Side-chain substitutions in a nanobody directed at an anti-sigma factor antagonist

The target is an anti-sigma factor antagonist from Pseudomonadota, or possibly one domain of it. Its site comprises a helical surface and the adjoining loops.

Target sequence: MNLPTREQAGVLIVSVSGRIDHNASEEFTKALEPLLDRCAKGCPALLLDFSGVDYISSAGLRVLMLASRRSKVQQGVFAIAALQPMVQEVFAISRFNLIVPCYISVDAACRVIGA

Starting nanobody (VHH) sequence: QVQLVESGGGLVQAGGSLRLSCAASGRTSSILVLAWFRRAPGKEREFVAAISWSSGRTYYTDSVKGRFTISRDHAKNTVSLQMNSLRPEDTAVYYCAALHVPTRTERLQLSWGQGTRVTVSA

This is the structural model for those sequences.
């Protein structure tokens, strides 16, 4: 899984795309690890741009939940932005937005969590 | 800000039907998803049904599939839950919930109604 990155307003933005199903979840975990290693106090916030994600499974949600927990232990800032409608529905059903801050757009997230 | 008011709860015998309604007010243009959750006595709140506000795509928990139907009415800013073939296990307080985007935070937020009680007698 390829996770392109860019910086905006002091935020490290990670572009995620495709389906995050059971089969992709291990690869997603491995790709996120080096980015999460740097999601700590005094470091840039880590923002996942989900604009390219059209599906997420319960396994995918677990990867995000563990990432959020790790970021909190490290005193880093971790958030998600730009959910497609189907993923919004999954987040509502699971109440996942209570676990990880979710913004309507990358720009909106950067205004709040940026430097 | 979105306010949600549920109605339609009551006492019904097993096998009967009820229709719940949830009226949304305030910044209803910011609503993305409307859903029903329920809390049975002594249990945690659980998902029942959801509908995408724009697309109309629906979701149901397994125990209600085929018996419950969620629907929306854009003109009235309402969501409804038609509950057929009710069972004693469906006894709970039913809550309307909205996933929406408050203007100031631009962050997804889940807002709740106060609930309506449904009791299904054997």

All structures and binding effects described here are computed and would need experiments to confirm them. Numbering runs sequentially along each chain and follows no antibody scheme. Every substitution is in the nanobody, and each mutant is made from and compared with the reference, the best design up to that point.

1. Ser55 to Asp in CDR2 is combined with Thr105 to Pro and Leu110 to Val in CDR3. Ser55 grazes target Glu89, Thr105 grazes target Tyr103 and Val112, and Leu110 rests against target Arg95. The predicted effect on affinity is strongly detrimental. No reliable bound arrangement emerges, and the substitutions' effects cannot be separated.

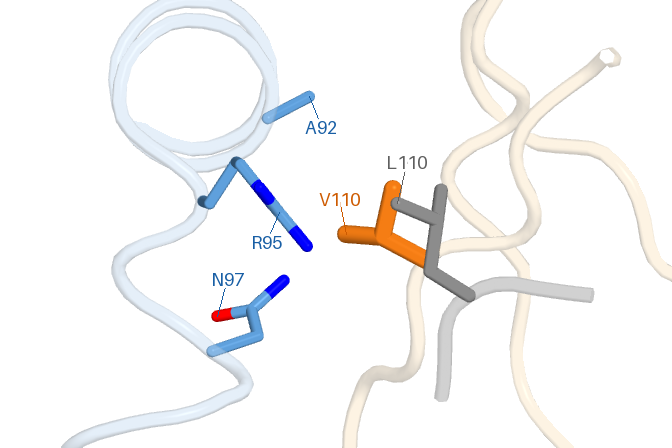
Leu110 to Val, with the old side chain in gray, the new one in orange, and target Ala92, Arg95 and Asn97 in blue. In every panel, a dashed line is a polar contact in that particular model; the text counts only contacts that most of the models share.

2. Leu99 to Phe enlarges a CDR3 residue lying against target Gln88 and Ala92. As far as predicted binding goes, it is strongly detrimental. The complex cannot be modelled with confidence, perhaps because the ring fits poorly in this version of the loop.

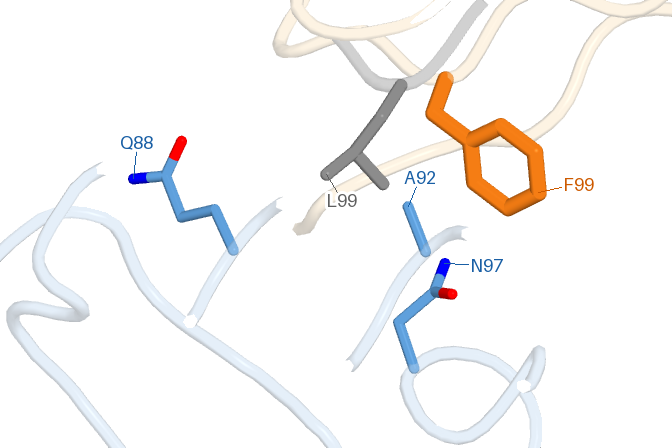
Leu99 to Phe, beside target Gln88, Ala92 and Asn97.

3. Arg107 to Trp alters a CDR3 contact with target Pro101 and Tyr103. Against the reference, it is predicted to lose heavily on binding. No dependable pose results; the rigid indole may be too bulky to replace a flexible chain.

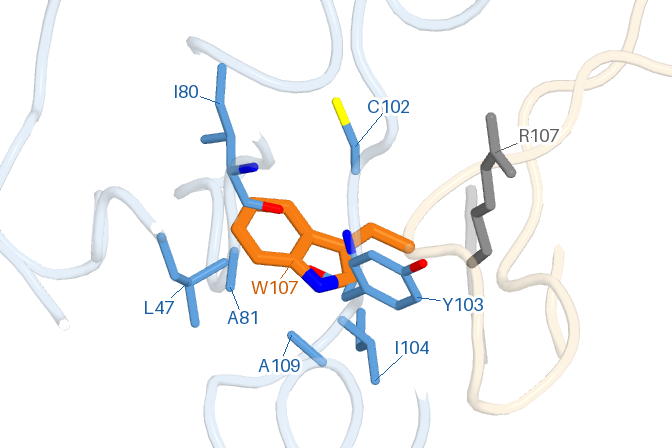
Arg107 to Trp, laid onto the earlier design's pose, near target Cys102, Tyr103 and Ile104.

4. Gln109 to Val changes a CDR3 residue that only brushes target Asn97. The expected effect on affinity is detrimental. Valine makes the same marginal contact, so the interface offers no clear explanation.

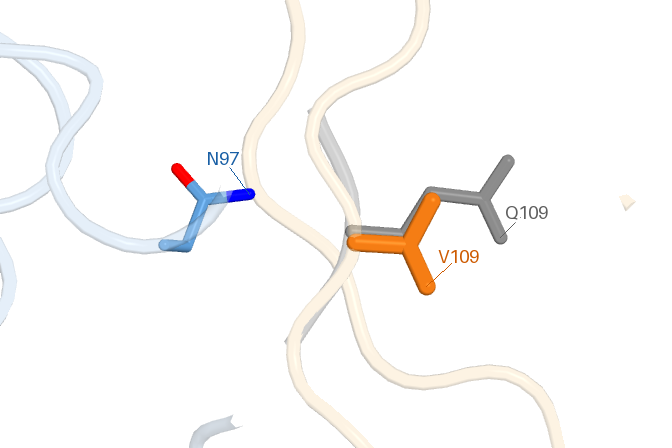
Gln109 to Val, beside target Asn97.

5. Leu110 to Met replaces the branched side chain resting on target Arg95. For binding the target, it is predicted to be beneficial, and the mutant becomes the reference. Methionine lies against target Ala92 instead, which its flexible, unbranched chain may reach more easily. Nanobody Glu106 also gains packing against target Ile104.

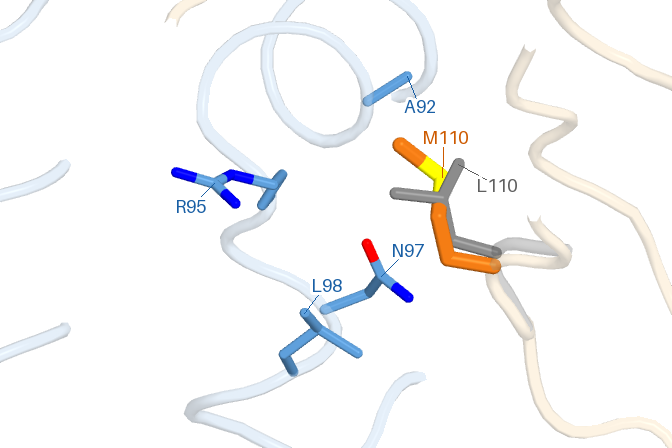
Leu110 to Met, among target Ala92, Arg95, Asn97 and Leu98.

6. Val33 to Leu lengthens a CDR1 side chain that meets target Glu89 and Ala92. It is expected to lose to the reference on binding by a wide margin. The nanobody has no reliable placement, which suggests little spare room against this helix.

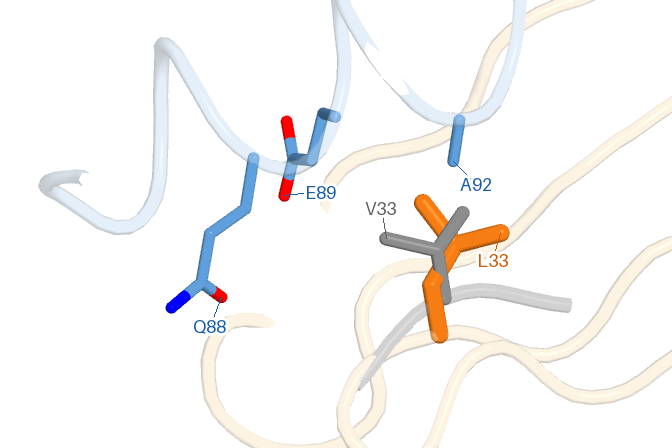
Val33 to Leu, facing target Gln88, Glu89 and Ala92.

7. Glu106 to Gly removes a CDR3 side chain that touches target Ile104 and Ala108 and forms a salt bridge with target Arg111. The computed effect on affinity is beneficial, and the substitution is carried forward. The side-chain contacts disappear, but the backbone hydrogen bond to target Ile104 persists, and nanobody Leu108 now meets target Tyr103. Glycine's conformational freedom may let the two backbones settle together more comfortably.

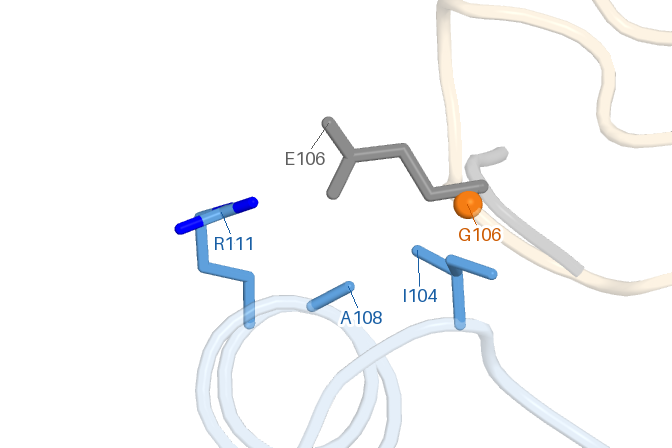
Glu106 to Gly, near target Ile104, Ala108 and Arg111.

8. Arg107 to Phe places a ring where arginine meets target Pro101 and Tyr103. As far as modelled binding goes, it is detrimental. Phenylalanine keeps both partners, so the contacts leave the loss unexplained.

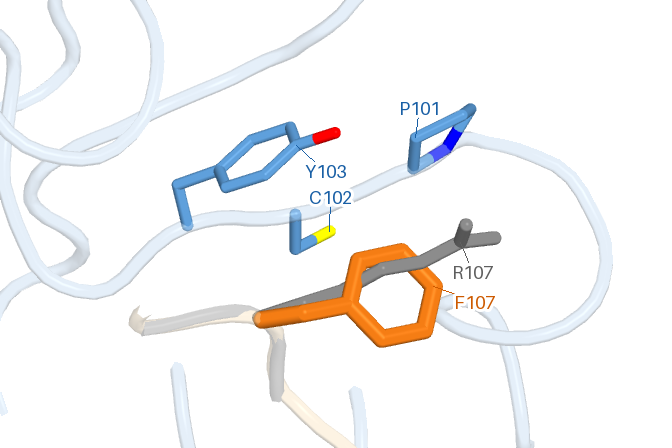
Arg107 to Phe, alongside target Pro101, Cys102 and Tyr103.

9. Leu32 to Tyr enlarges a CDR1 residue resting on target Gln88. Against the reference, it is predicted to lose on binding. Tyrosine retains that contact and also reaches target Ile104; the cost of accommodating its larger, more polar side chain may outweigh the added packing.

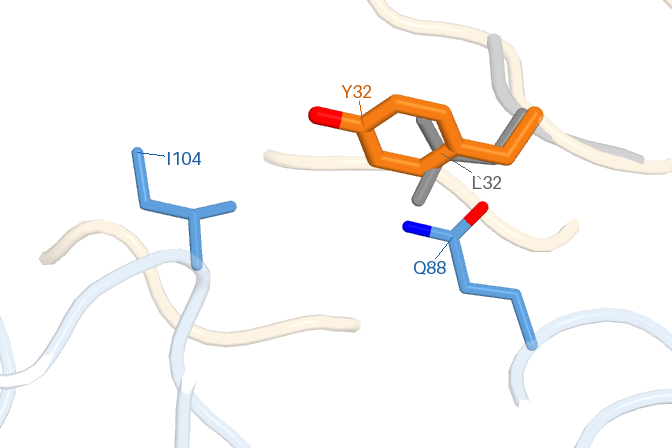
Leu32 to Tyr, near target Gln88 and Ile104.

10. Leu99 to Phe, Pro102 to Asp and Gln109 to Val are combined in CDR3. Leu99 meets target Gln88 and Ala92, Pro102 has no persistent partner, and Gln109 brushes target Asn97. The predicted effect on affinity is beneficial, and all three enter the reference. Phe99 keeps leucine's partners and adds target Phe91 and Asn97, while Asp102 and Val109 remain peripheral. Nanobody Leu108 gains packing against target Leu83 and a backbone hydrogen bond to target Asn97. Phe99 and Val109 were each unfavorable alone in the starting design, so context probably matters, and no single substitution can be credited.

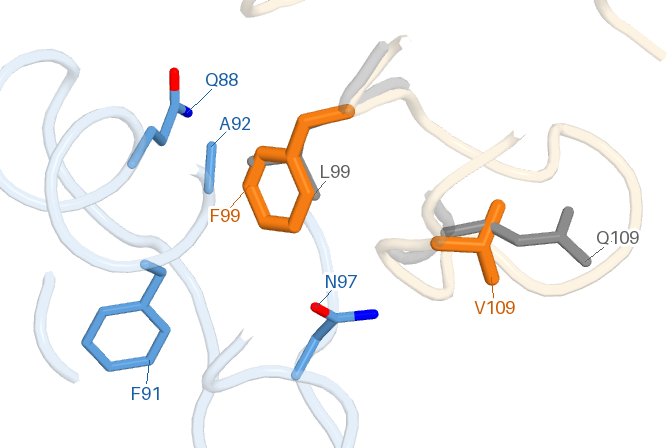
Leu99 to Phe and Gln109 to Val, with target Gln88, Phe91, Ala92 and Asn97.

11. Arg107 to Thr shortens the side chain lying on target Pro101 and Tyr103. For binding, it is computed to be strongly detrimental. Threonine only skims target Cys102 and Tyr103, while nanobody Phe99 and Leu108 lose target Phe91 and Tyr103, respectively. A short, beta-branched residue here may unsettle the surrounding loop.

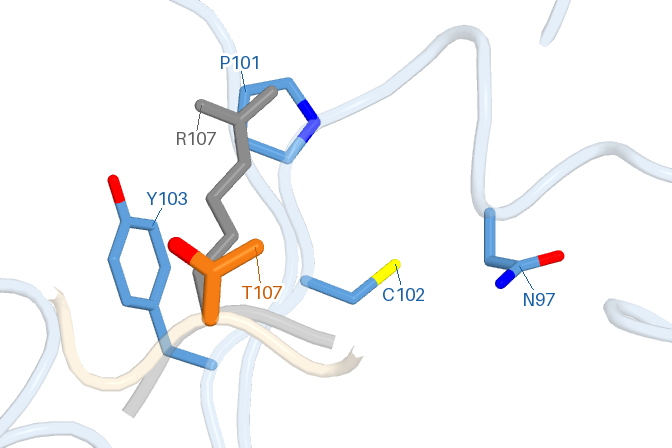
Arg107 to Thr, with target Asn97, Pro101, Cys102 and Tyr103.

12. Ser55 to Gly accompanies Phe99 to Ile and Arg107 to Gln. Ser55 grazes target Glu89, Phe99 contacts target Gln88, Phe91, Ala92 and Asn97, and Arg107 meets target Pro101 and Tyr103. The mutant falls far behind the reference in predicted binding. Gly55 has no lasting contact, Ile99 keeps only target Ala92, and Gln107 only target Tyr103. This thinner packing may explain the result, although contacts are also gained and lost elsewhere.

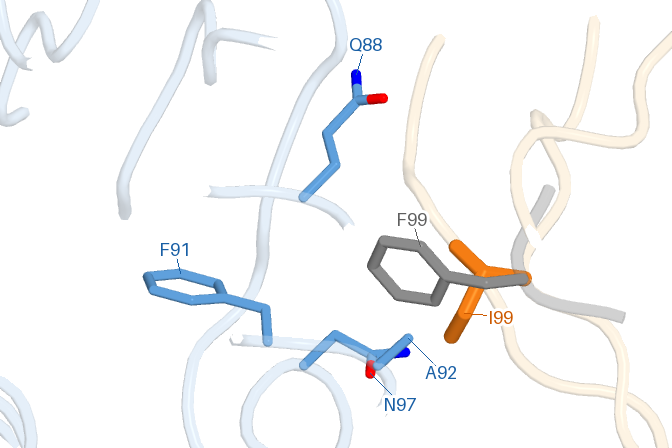
Phe99 to Ile, with target Gln88, Phe91, Ala92 and Asn97.

13. Val101 to Ile, Arg107 to Ser and Leu108 to Val all lie in CDR3. Val101 touches target Ile104, and Arg107 target Pro101 and Tyr103. Leu108 sits among target Leu83, Cys102, Tyr103 and Ile104, with backbone hydrogen bonds to target Asn97 and Cys102. The expected effect on affinity is strongly detrimental. No trustworthy complex is obtained; shortening both Arg107 and Leu108 plausibly weakens the loop's anchorage.

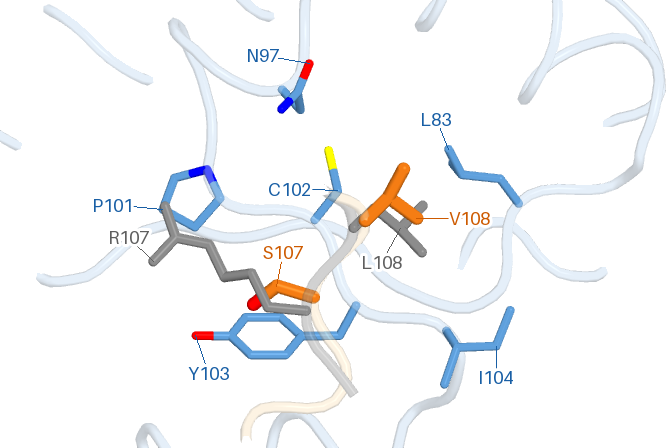
Leu108 to Val and Arg107 to Ser, laid onto the earlier design's pose, near target Leu83, Asn97 and Pro101 through Ile104.

14. Arg107 to Glu reverses the charge beside target Pro101 and Tyr103. As far as predicted binding goes, it is neutral, and the reference keeps arginine. Glutamate still lies against target Tyr103, suggesting that a long, flexible, polar chain matters more than positive charge.

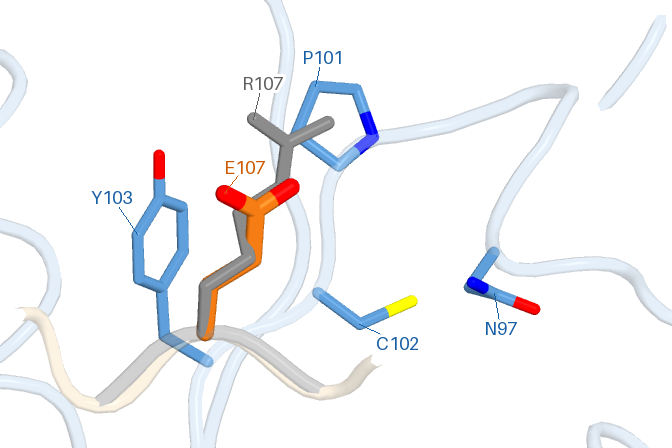
Arg107 to Glu, with target Asn97, Pro101, Cys102 and Tyr103.

15. Ala50 to Met in CDR2 joins Phe99 to Asn and Val109 to Leu. Ala50 touches target Ile93, Phe99 spans target Gln88, Phe91, Ala92 and Asn97, and Val109 brushes that same asparagine. Against the reference, the mutant is expected to lose on binding. Met50 adds contact with target Glu89, Asn99 hydrogen-bonds to target Gln88 but packs only against target Ala92, and Leu109 stays marginal. Nanobody Val33 and Ser52 lose their packing against the helix, so crowding by methionine and loss of the ring may both contribute.

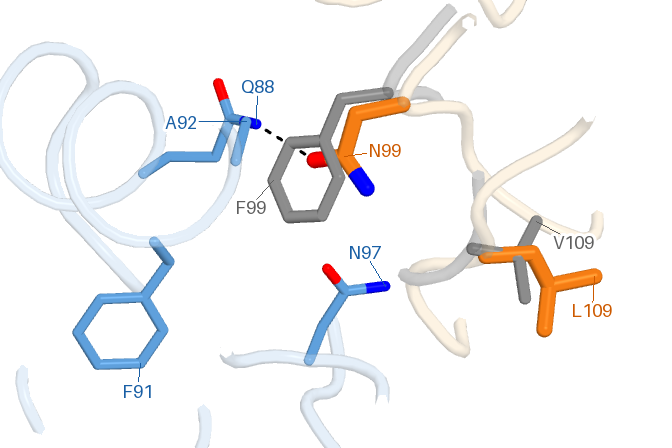
Phe99 to Asn and Val109 to Leu, with target Gln88, Phe91, Ala92 and Asn97.

16. Ser55 to Asp, now alone, changes the residue grazing target Glu89. No appreciable effect on affinity is expected, and serine is retained. Aspartate brings a like charge near that glutamate, perhaps tolerated because it lies at the interface rim. This points toward the other substitutions as the problem in mutant 1, though the background differs.

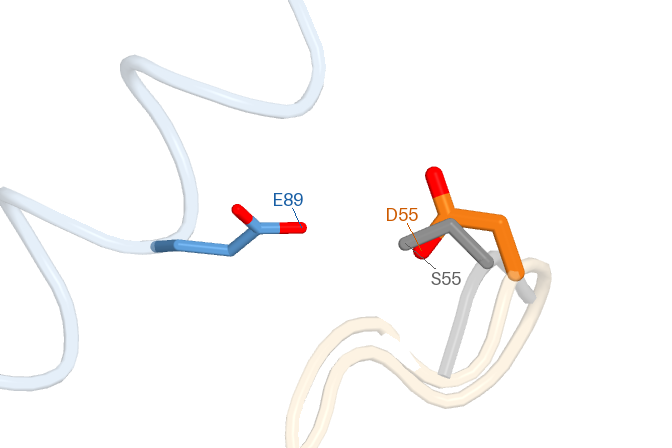
Ser55 to Asp, beside target Glu89.

17. Leu108 to Glu puts a charge where leucine sits among target Leu83, Cys102, Tyr103 and Ile104. For binding, it is predicted to be detrimental. Glutamate preserves the backbone hydrogen bonds and adds a hydrogen bond to target Gln88, but loses target Leu83 and Ile104, while nanobody Phe99 loses target Phe91. The new polar interaction apparently cannot repay the lost hydrophobic packing.

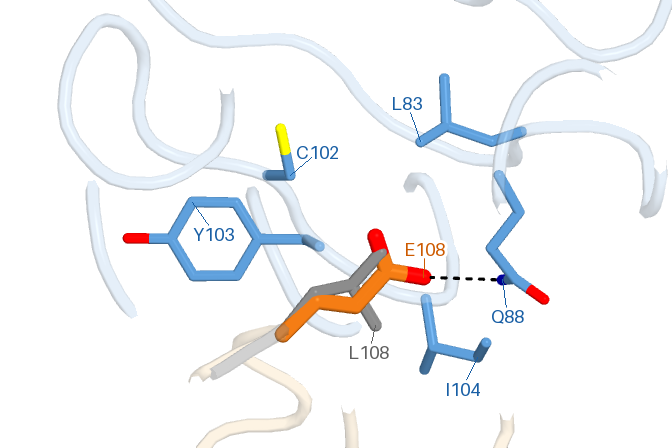
Leu108 to Glu, among target Leu83, Gln88, Cys102, Tyr103 and Ile104.

18. Leu32 to Phe is combined with Phe99 to Val and Arg107 to Lys. Leu32 rests on target Gln88, Phe99 on target Gln88, Phe91, Ala92 and Asn97, and Arg107 on target Pro101 and Tyr103. Against the reference, the mutant is predicted to lose heavily on binding. Phe32 adds target Ile104 and Lys107 keeps arginine's partners, but Val99 retains only target Ala92, and nanobody Leu108 loses target Leu83 and Asn97. The smaller residue at position 99 is a plausible cause, though it is not tested alone.

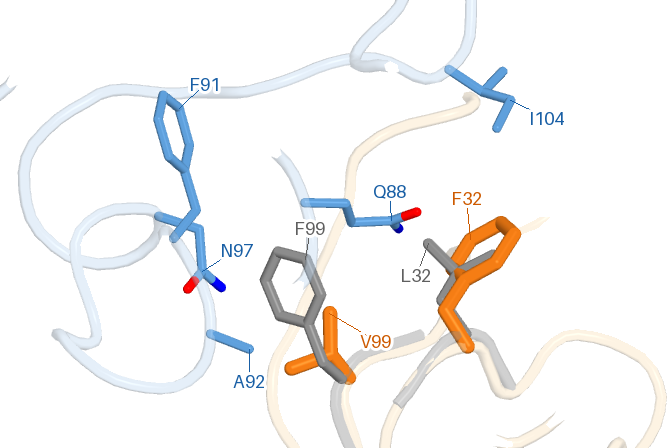
Phe99 to Val and Leu32 to Phe, with target Gln88, Phe91, Ala92, Asn97 and Ile104.

The best design overall is mutant 10, which carries Leu99 to Phe, Pro102 to Asp, Glu106 to Gly, Gln109 to Val and Leu110 to Met. Its interface is modelled with confidence, and it is predicted to bind far better than the starting nanobody.

Final sequence: QVQLVESGGGLVQAGGSLRLSCAASGRTSSILVLAWFRRAPGKEREFVAAISWSSGRTYYTDSVKGRFTISRDHAKNTVSLQMNSLRPEDTAVYYCAAFHVDTRTGRLVMSWGQGTRVTVSA

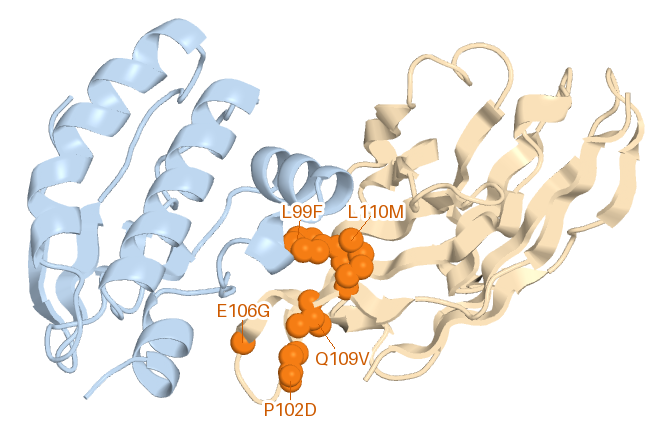
The whole final complex, with the target in pale blue, the nanobody in pale orange, and side chains that differ from the start as orange spheres.

The predictions favor a binder that engages both the target's helix and its neighboring loop. On the helix, nanobody Ser52, Arg57 and Tyr59 supply hydrogen bonds and a salt bridge to target Glu89, while Val33, Phe47, Ala50 and a flexible Met110 provide nonpolar cover for target Ala92 and Ile93. Framework aromatics Phe37 and Trp112 rest against target Arg95. Nanobody Phe99 gives the broadest packing seen at its position, but is favored only in the remodelled CDR3.

Along the loop, the models favor backbone hydrogen bonds from nanobody Gly106 and Leu108 to target Ile104 and Cys102. They also favor hydrophobic side chains at nanobody positions 101 and 108, and a long, flexible, polar one at 107, where arginine and glutamate fare similarly. They argue against leucine at 33, tyrosine at 32, aromatic residues or threonine at 107, and glutamate at 108, and, less certainly, against shrinking Phe99 once the surrounding substitutions are in place.